# Tuning a nanobody against a DUF7793 domain-containing protein

The target, a DUF7793 domain-containing protein from Cytophagales: MKFRENEYTTMFVENGILHFYYKEVDVIDLNVAKICVSERLEFSENNEYPCLVDSAKTHNITKEARDYFAKEGNELITANAILVRSSVFKMIVNFFIQINKPAKPTKMFTNKDQALLWLEQFKN

The starting binder, a 115-residue nanobody: QVQLQESGGGLVQAGGSLRLSCAASGSVSSIFLMTWYRQAPGKQREWVATMFSDGWTDYASSVEGRFTLSRDNAKNTVYLQMNSLKPEDTAVYYCNLMQSDGDYWGQGTQVTVSS

Backbone model:
Amino acid sequence: MKFRENEYTTMFVENGILHFYYKEVDVIDLNVAKICVSERLEFSENNEYPCLVDSAKTHNITKEARDYFAKEGNELITANAILVRSSVFKMIVNFFIQINKPAKPTKMFTNKDQALLWLEQFKN
Amino acid sequence: QVQLQESGGGLVQAGGSLRLSCAASGSVSSIFLMTWYRQAPGKQREWVATMFSDGWTDYASSVEGRFTLSRDNAKNTVYLQMNSLKPEDTAVYYCNLMQSDGDYWGQGTQVTVSS
């Protein structure tokens, strides 16, 4: 299984889905967002993937980071399923979907298996 | 535009209580998150608690059971009731508002808990 880990994230591809997990990143600002997207793009090696996103510790995503994720951050992504395991992160994701309006299909889930099932329709 | 004003900080003995206020003036949207952070000298800013505009709340494990968020919609003010204060709660407390037109920060209010 191909795998990459850096200061902010762990990522791997399994069954044609890119798993993208944030480490202990309390506030995601524009600098962190750019680093994470750049690492994902390099890891993807010019392949498009549906993406499963998870963050255990994020309590804030700045406006600039949200704008970046909604637009430039969707390169080589066919859809985003975001796992929400805390109330705060659930509310941030809900805000993101309603207000920043990401360019690719984006949906939040509390159950990983349901997220993976939903992503199946966005495989190439 | 929104301006945030924290108040209610001060010096208190361990075991005591304080109530912080974060008052918002200007155009507060119907969908927002209001968050309290704190920063002790020489330490990184730490998340404390968040309230969503529908009243849902969540707390850092270090303060859960001791701190309570509440809201006065008529005054556009969120309160942080801090009970059973410990010296480790000493910090500058900042409020943050996330809403559609931007993110806003207050200037902070000092809380000092003496042993």

Numbering runs sequentially along each chain, not by an antibody scheme. The target site has a hydrophobic helical face (Val88, Met91, Ile92, Phe95 and Ile99) beside a more polar patch carrying His59, Lys63 and Arg66. The binder meets the hydrophobic face with Ile31 and Leu33 from CDR1, framework Trp47, Phe52, Trp56 and Asp58 from CDR2, and Met98 and Ser100 from CDR3. Its Asp103 faces the two basic residues.

All structures and binding effects here, however plausible, are computed rather than measured. Each mutant is built on the current lead, initially the starting binder.

## 1. I31T, T50W and D58N

When I31T, T50W and D58N are modeled together, the complex is strongly destabilized. In the lead, binder Ile31 rests on target Phe95, binder Thr50 grazes target Val88, and binder Asp58 lies against target Ser87 and Val88. The mutant has no reliable pose and is dropped. Added polarity at 31 or crowding at 50 could be responsible, but the changes cannot be separated.

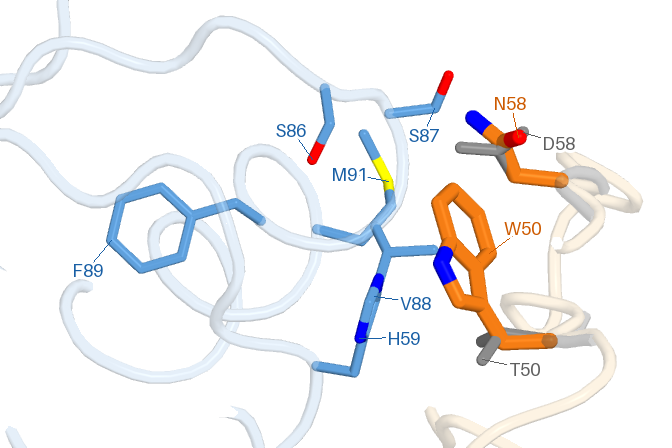
T50W and D58N overlaid on the earlier pose near target Ser87, Val88 and Met91, with old side chains gray, new ones orange and target residues blue. In every panel, a dashed line is a polar contact in that particular model; the discussion ignores those that don't recur across predictions.

## 2. I31R

The I31R mutant shows much poorer predicted binding. It replaces a compact hydrocarbon against target Phe95 with a long, charged side chain, and no convincing complex forms. Since this is the only change, a reasonable inference is that binder position 31 needs a nonpolar surface to lay against that ring. Ile31 stays.

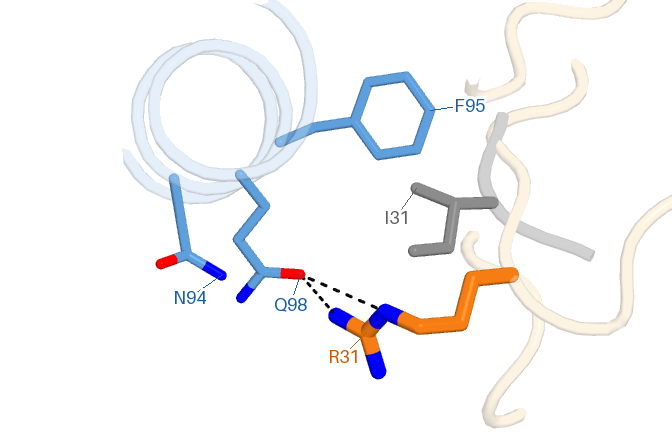
I31R beside target Asn94, Phe95 and Gln98.

## 3. L33I and F52L

The binder with L33I and F52L is a weaker predicted hit than the current lead. Binder Leu33 sits among target Met91, Ile92 and Phe95, while binder Phe52 also touches that methionine. Both replacements remain hydrophobic, yet the mutant cannot be placed with confidence. Altered shape may be the problem, at either position, and the pair is set aside.

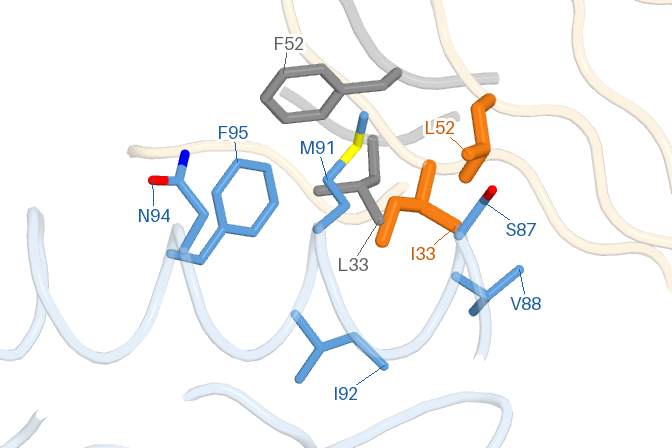
L33I and F52L near target Met91, Ile92 and Phe95.

## 4. T57K

Compared with the current lead, the T57K mutant is predicted to bind about equally well. Neither threonine nor lysine at binder position 57 keeps a steady contact with the target, which probably explains the tolerance. Neighboring binder Asp58 gains a hydrogen bond to target Ser87 without evident benefit, so the lead is unchanged.

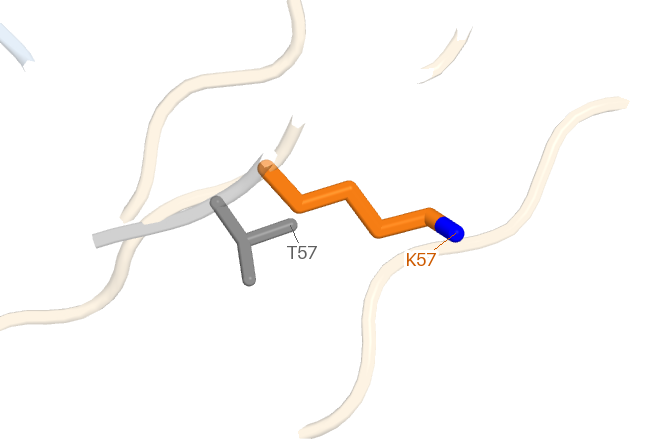
T57K, with no target residue close enough to draw.

## 5. I31Y and T50H

With I31Y and T50H, predicted binding deteriorates sharply versus the current lead. Rings replace the smaller branched side chains facing target Phe95 and Val88, respectively. A tyrosine could in principle stack on a phenylalanine, but no dependable pose emerges. One or both rings may be too bulky for the space, and neither is kept.

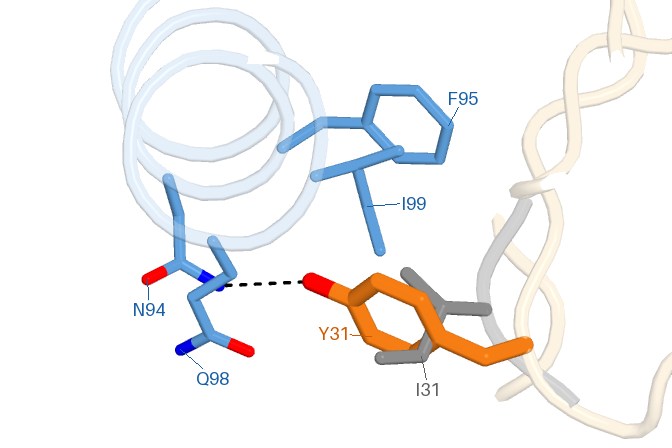
I31Y near target Asn94, Phe95, Gln98 and Ile99.

## 6. L33V and G102R

Judged against the current lead, L33V with G102R confers greatly diminished predicted binding. Valine has less reach than leucine toward target Met91, Ile92 and Phe95. Binder Gly102 only brushes target Lys63, and arginine there would bring like charges together. Either could hurt, but the modeled placement is too uncertain to say, and both are discarded.

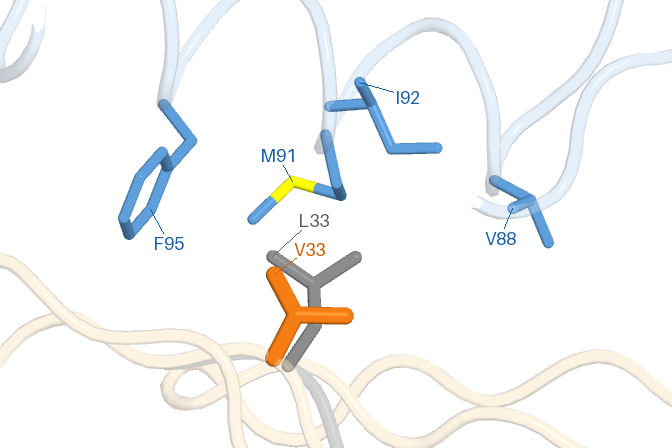
L33V facing target Val88, Met91, Ile92 and Phe95.

## 7. L33R, D58K and S100G

Modeling L33R, D58K and S100G destabilizes the complex severely. Arginine at binder position 33 is the natural suspect, since burying a charge among target Met91, Ile92 and Phe95 should be costly. However, D58K also reverses a charge beside target Ser87 and Val88, and S100G removes the side chain at target Ile99. No clear binding mode remains, and the lead stands.

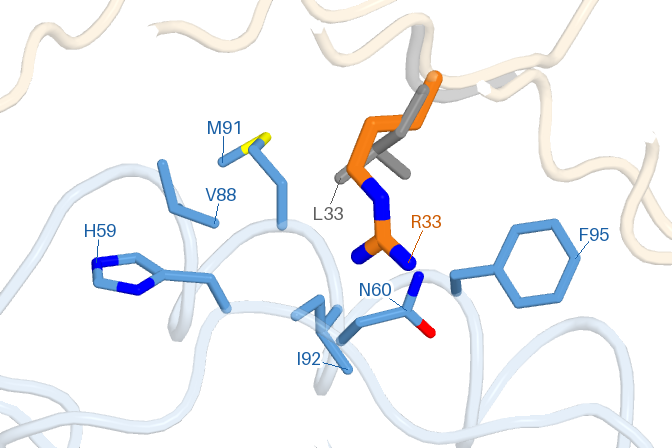
L33R overlaid on the earlier pose near target Val88, Met91, Ile92 and Phe95.

## 8. I31V and S100E

The mutant carrying I31V and S100E shows poorer computed binding. Valine trims a carbon from the side chain on target Phe95, while glutamate brings a charge next to target Ile99. Both plausibly weaken coverage of this hydrophobic end of the site, although the new contacts are unresolved. Neither change carries forward.

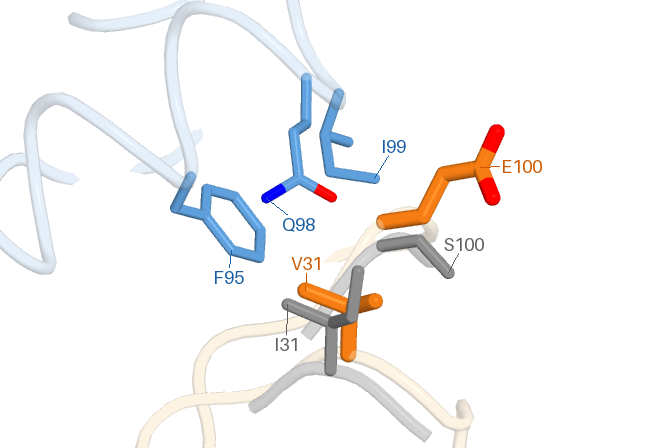
S100E and I31V near target Phe95, Gln98 and Ile99.

## 9. L33I, W56M and D101S

The binder with L33I, W56M and D101S is a stronger predicted hit and becomes the current lead. Binder Ile33 retains target Met91, Ile92 and Phe95 as partners. The flexible binder Met56 keeps the tryptophan's contacts with target Ser87 and Met91 and adds Lys90. Binder Ser101 gives up the aspartate's marginal contact with target Lys63.

Elsewhere, binder Ile31 reaches target Ile99 and binder Thr50 reaches target Met91, suggesting a closer overall fit. No single change can take the credit, though isoleucine at 33, also present in mutant 3, is evidently tolerated in this setting.

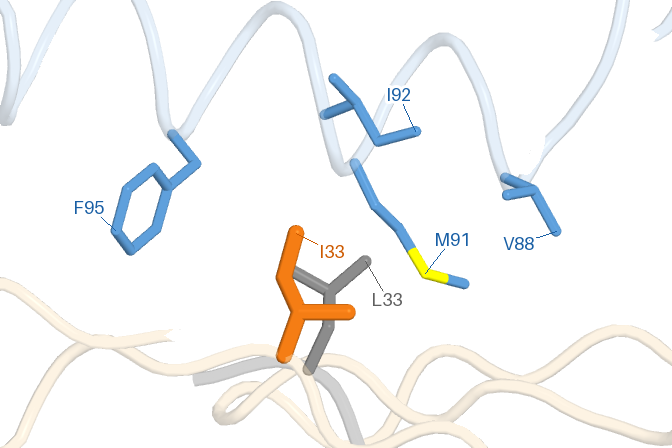
L33I facing target Val88, Met91, Ile92 and Phe95.

## 10. T50D and D103W

Set against the current lead, the mutant with T50D and D103W is predicted to bind far worse. Binder Asp103 forms a salt bridge with target Arg66 and a hydrogen bond to the backbone of target Lys63, and tryptophan has no carboxylate to reproduce them. T50D meanwhile places a charge where threonine meets target Met91. Either could explain the lack of a settled pose, and both are dropped.

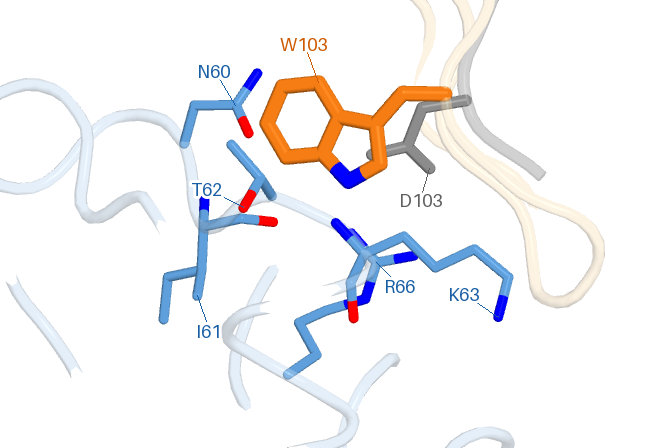
D103W overlaid on the earlier pose near target Thr62, Lys63 and Arg66.

## 11. M98I

With M98I alone, predicted binding falls far below the current lead's. Binder Met98 lies against both Arg66 and Phe95 of the target, bridging the basic patch and the hydrophobic face. The isoleucine mutant has no trustworthy placement. Hydrophobicity alone seems insufficient here, and methionine's length and flexibility probably matter. Met98 stays.

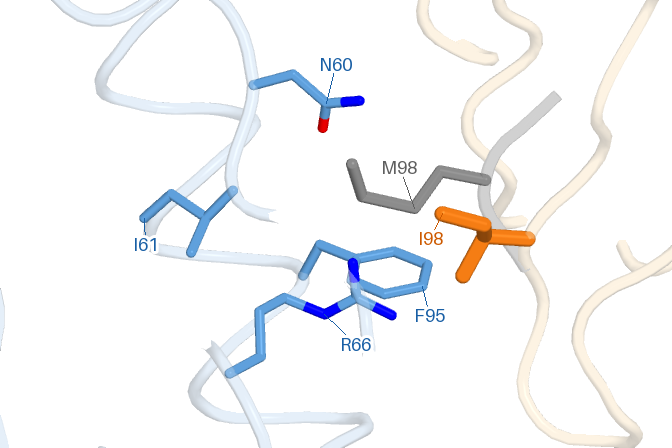
M98I near target Asn60, Ile61, Arg66 and Phe95.

## 12. I33L and S100T

Relative to the current lead, I33L with S100T confers improved predicted binding, and both carry forward. The restored binder Leu33 touches the same target trio of Met91, Ile92 and Phe95. Binder Thr100 stays on target Ile99, where its extra methyl group may help. Binder Thr50 also settles against target Val88, whose backbone gains a hydrogen bond from binder Asp58. The improvement belongs to the pair, since neither change is tested alone.

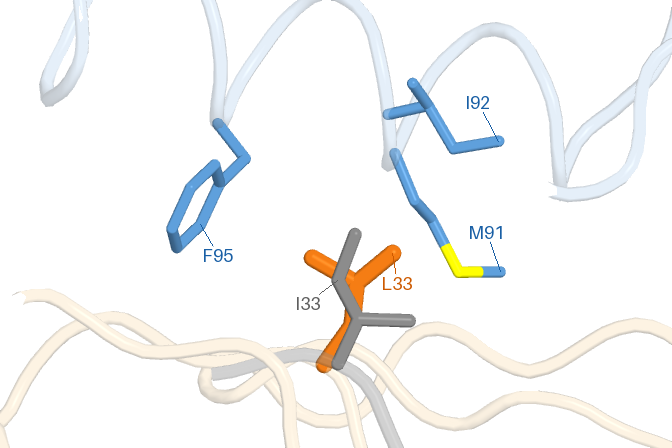
I33L beside target Met91, Ile92 and Phe95.

## 13. F52N

When F52N is modeled, the complex is stabilized, making this mutant the current lead. Before the change, binder Phe52 touches target Met91, Asn94 and Phe95, whereas asparagine keeps only Met91. Binder Ile31, Thr50 and Met56 also lose their respective contacts with target Gln98, Met91 and Lys90. The contacts do not explain the gain, but position 52 apparently needs no aromatic ring.

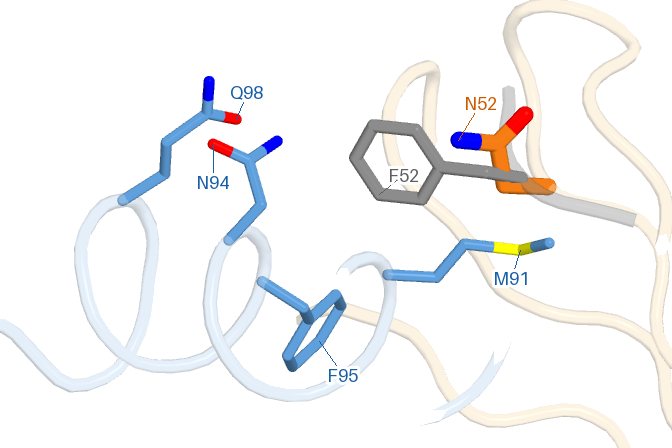
F52N near target Met91, Asn94, Phe95 and Gln98.

## 14. G102I and D103W

The mutant with G102I and D103W shows far poorer predicted binding. It puts two bulky hydrophobic residues beside target Lys63 and Arg66, removes the carboxylate that bonds to them, and sacrifices a glycine that may help CDR3 turn. No credible pose results, and the lead holds. This echoes mutant 10, although D103W again has company.

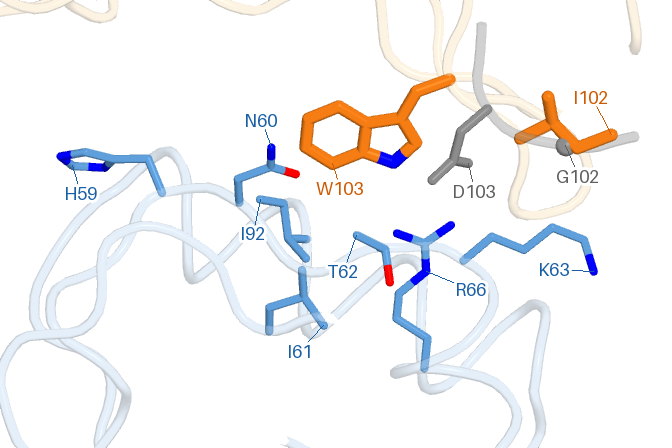
D103W and G102I near target Asn60, Thr62, Lys63 and Arg66.

## 15. T57K, M98L and D103S

The binder with T57K, M98L and D103S is a much weaker predicted hit, with no well-defined pose, and is rejected. Binder Thr57 only skims target Ser87 and Met91, and lysine there is neutral in mutant 4. Suspicion therefore falls on the other changes: leucine reshapes the bridge between target Arg66 and Phe95, and serine cannot form the salt bridge to that arginine.

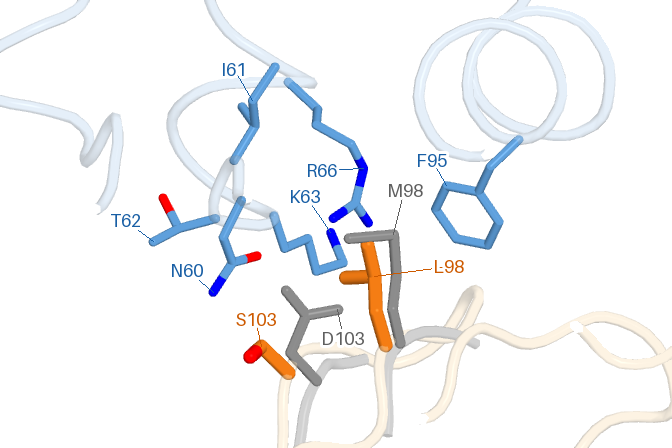
M98L and D103S near target Lys63, Arg66 and Phe95.

## 16. I31P, Q99F and D103E

Weighed against the current lead, the mutant with I31P, Q99F and D103E has far worse computed binding. Proline may distort CDR1 where binder Ile31 covers target Phe95 and Ile99. Phenylalanine adds bulk where binder Gln99 hardly reaches target Arg66 and Phe95. Glutamate preserves the charge at binder position 103 but extends its reach. Without a reliable pose the cause stays open, and none is kept.

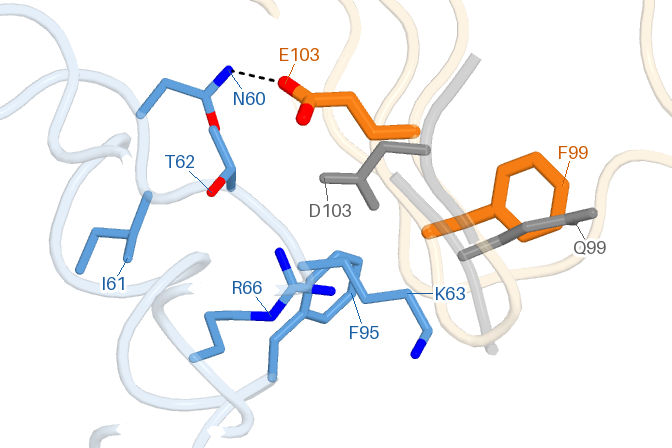
D103E and Q99F near target Lys63, Arg66 and Phe95.

## 17. S101Y

With S101Y, predicted binding holds about steady versus the current lead. Neither serine nor tyrosine makes a lasting target contact, so binder position 101 probably faces solvent, where a ring costs little and gains little. The lead keeps Ser101.

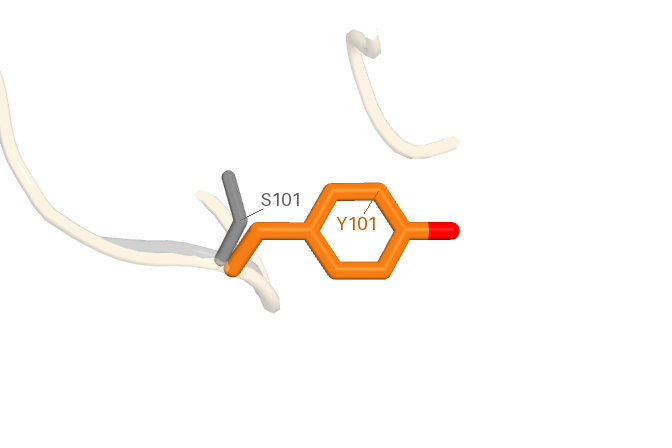
S101Y, with no target residue near enough to show.

## 18. T50Y and D103N

Against the current lead, T50Y with D103N confers much diminished predicted binding. Binder Tyr50 keeps the contact with target Val88, adds Met91 and hydrogen bonds to Ser87. Binder Asn103 hydrogen bonds to target Asn60 and touches Thr62, but the links to target Lys63 and Arg66 disappear.

The binder's framework engages differently too: Tyr37 bonds to the backbone of target His59, Arg45 forms a salt bridge with target Asp26, and Trp47 trades target His59 for Ser87. Meanwhile, binder Leu33 loses target Phe95 and binder Met56 loses target Met91. The binder seems to have shifted, with new contacts failing to repay central losses. Both changes are dropped.

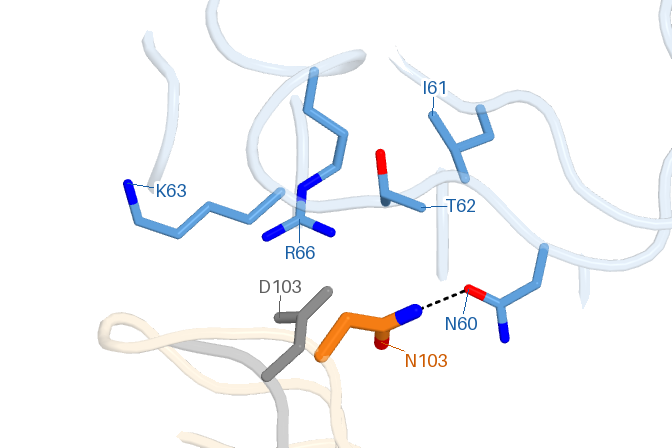
D103N near target Asn60, Thr62, Lys63 and Arg66.

## 19. T50I

When T50I is modeled, the complex is greatly destabilized. Isoleucine keeps threonine's contact with target Val88 and adds Met91, while binder Trp47 gains a hydrogen bond to target His59. However, binder Asp58 loses its hydrogen bonds to the backbone of target Ser87 and Val88. The larger side chain may nudge CDR2 out of position, costing more than the extra packing returns. Thr50 stays.

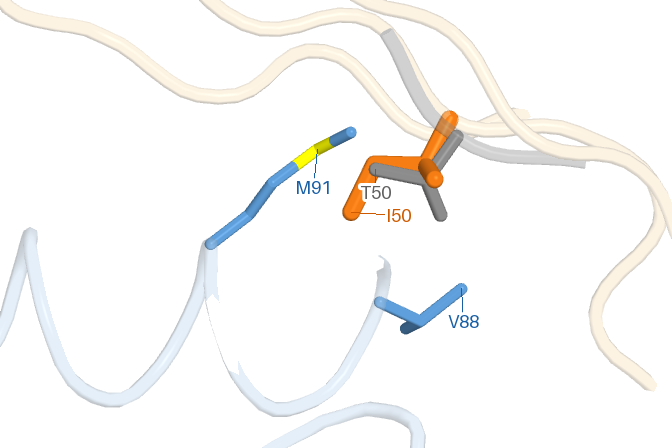
T50I beside target Val88 and Met91.

## The final design and what the target wants

The best design is mutant 13, predicted to bind far better than the start. Its net changes are F52N, W56M, S100T and D101S.

Final sequence: QVQLQESGGGLVQAGGSLRLSCAASGSVSSIFLMTWYRQAPGKQREWVATMNSDGMTDYASSVEGRFTLSRDNAKNTVYLQMNSLKPEDTAVYYCNLMQTSGDYWGQGTQVTVSS

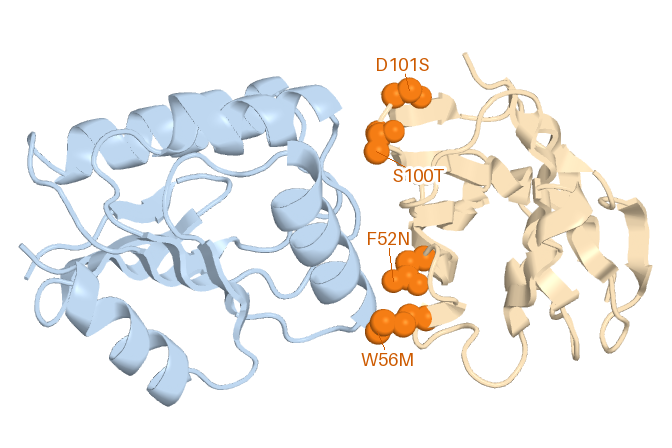
The final complex, with the target pale blue, the binder pale orange and side chains that differ from the start as orange spheres.

The predictions favor medium-sized nonpolar side chains over the target's hydrophobic face. That means binder Ile31 on target Phe95 and Ile99, leucine (or, in some settings, isoleucine) at binder position 33 among target Met91, Ile92 and Phe95, and flexible binder Met98 between target Arg66 and Phe95. Binder Met56 and Thr100 extend the coverage, and binder Trp47, never varied, rests on target His59 and Val88.

Polar contacts flank this core. Binder Asp103 engages target Lys63 and Arg66, while binder Asp58 bonds to the target backbone at Ser87 and Val88. Every mutant replacing either aspartate fares far worse, though always alongside other changes. Small polar side chains are favored at binder positions 50 (threonine) and 52 (asparagine), and positions 57 and 101 appear to have room for variation.

The predictions argue against charge on the hydrophobic face, extra bulk at binder position 50, branching at 98, and new contacts bought at the expense of either aspartate's bonds.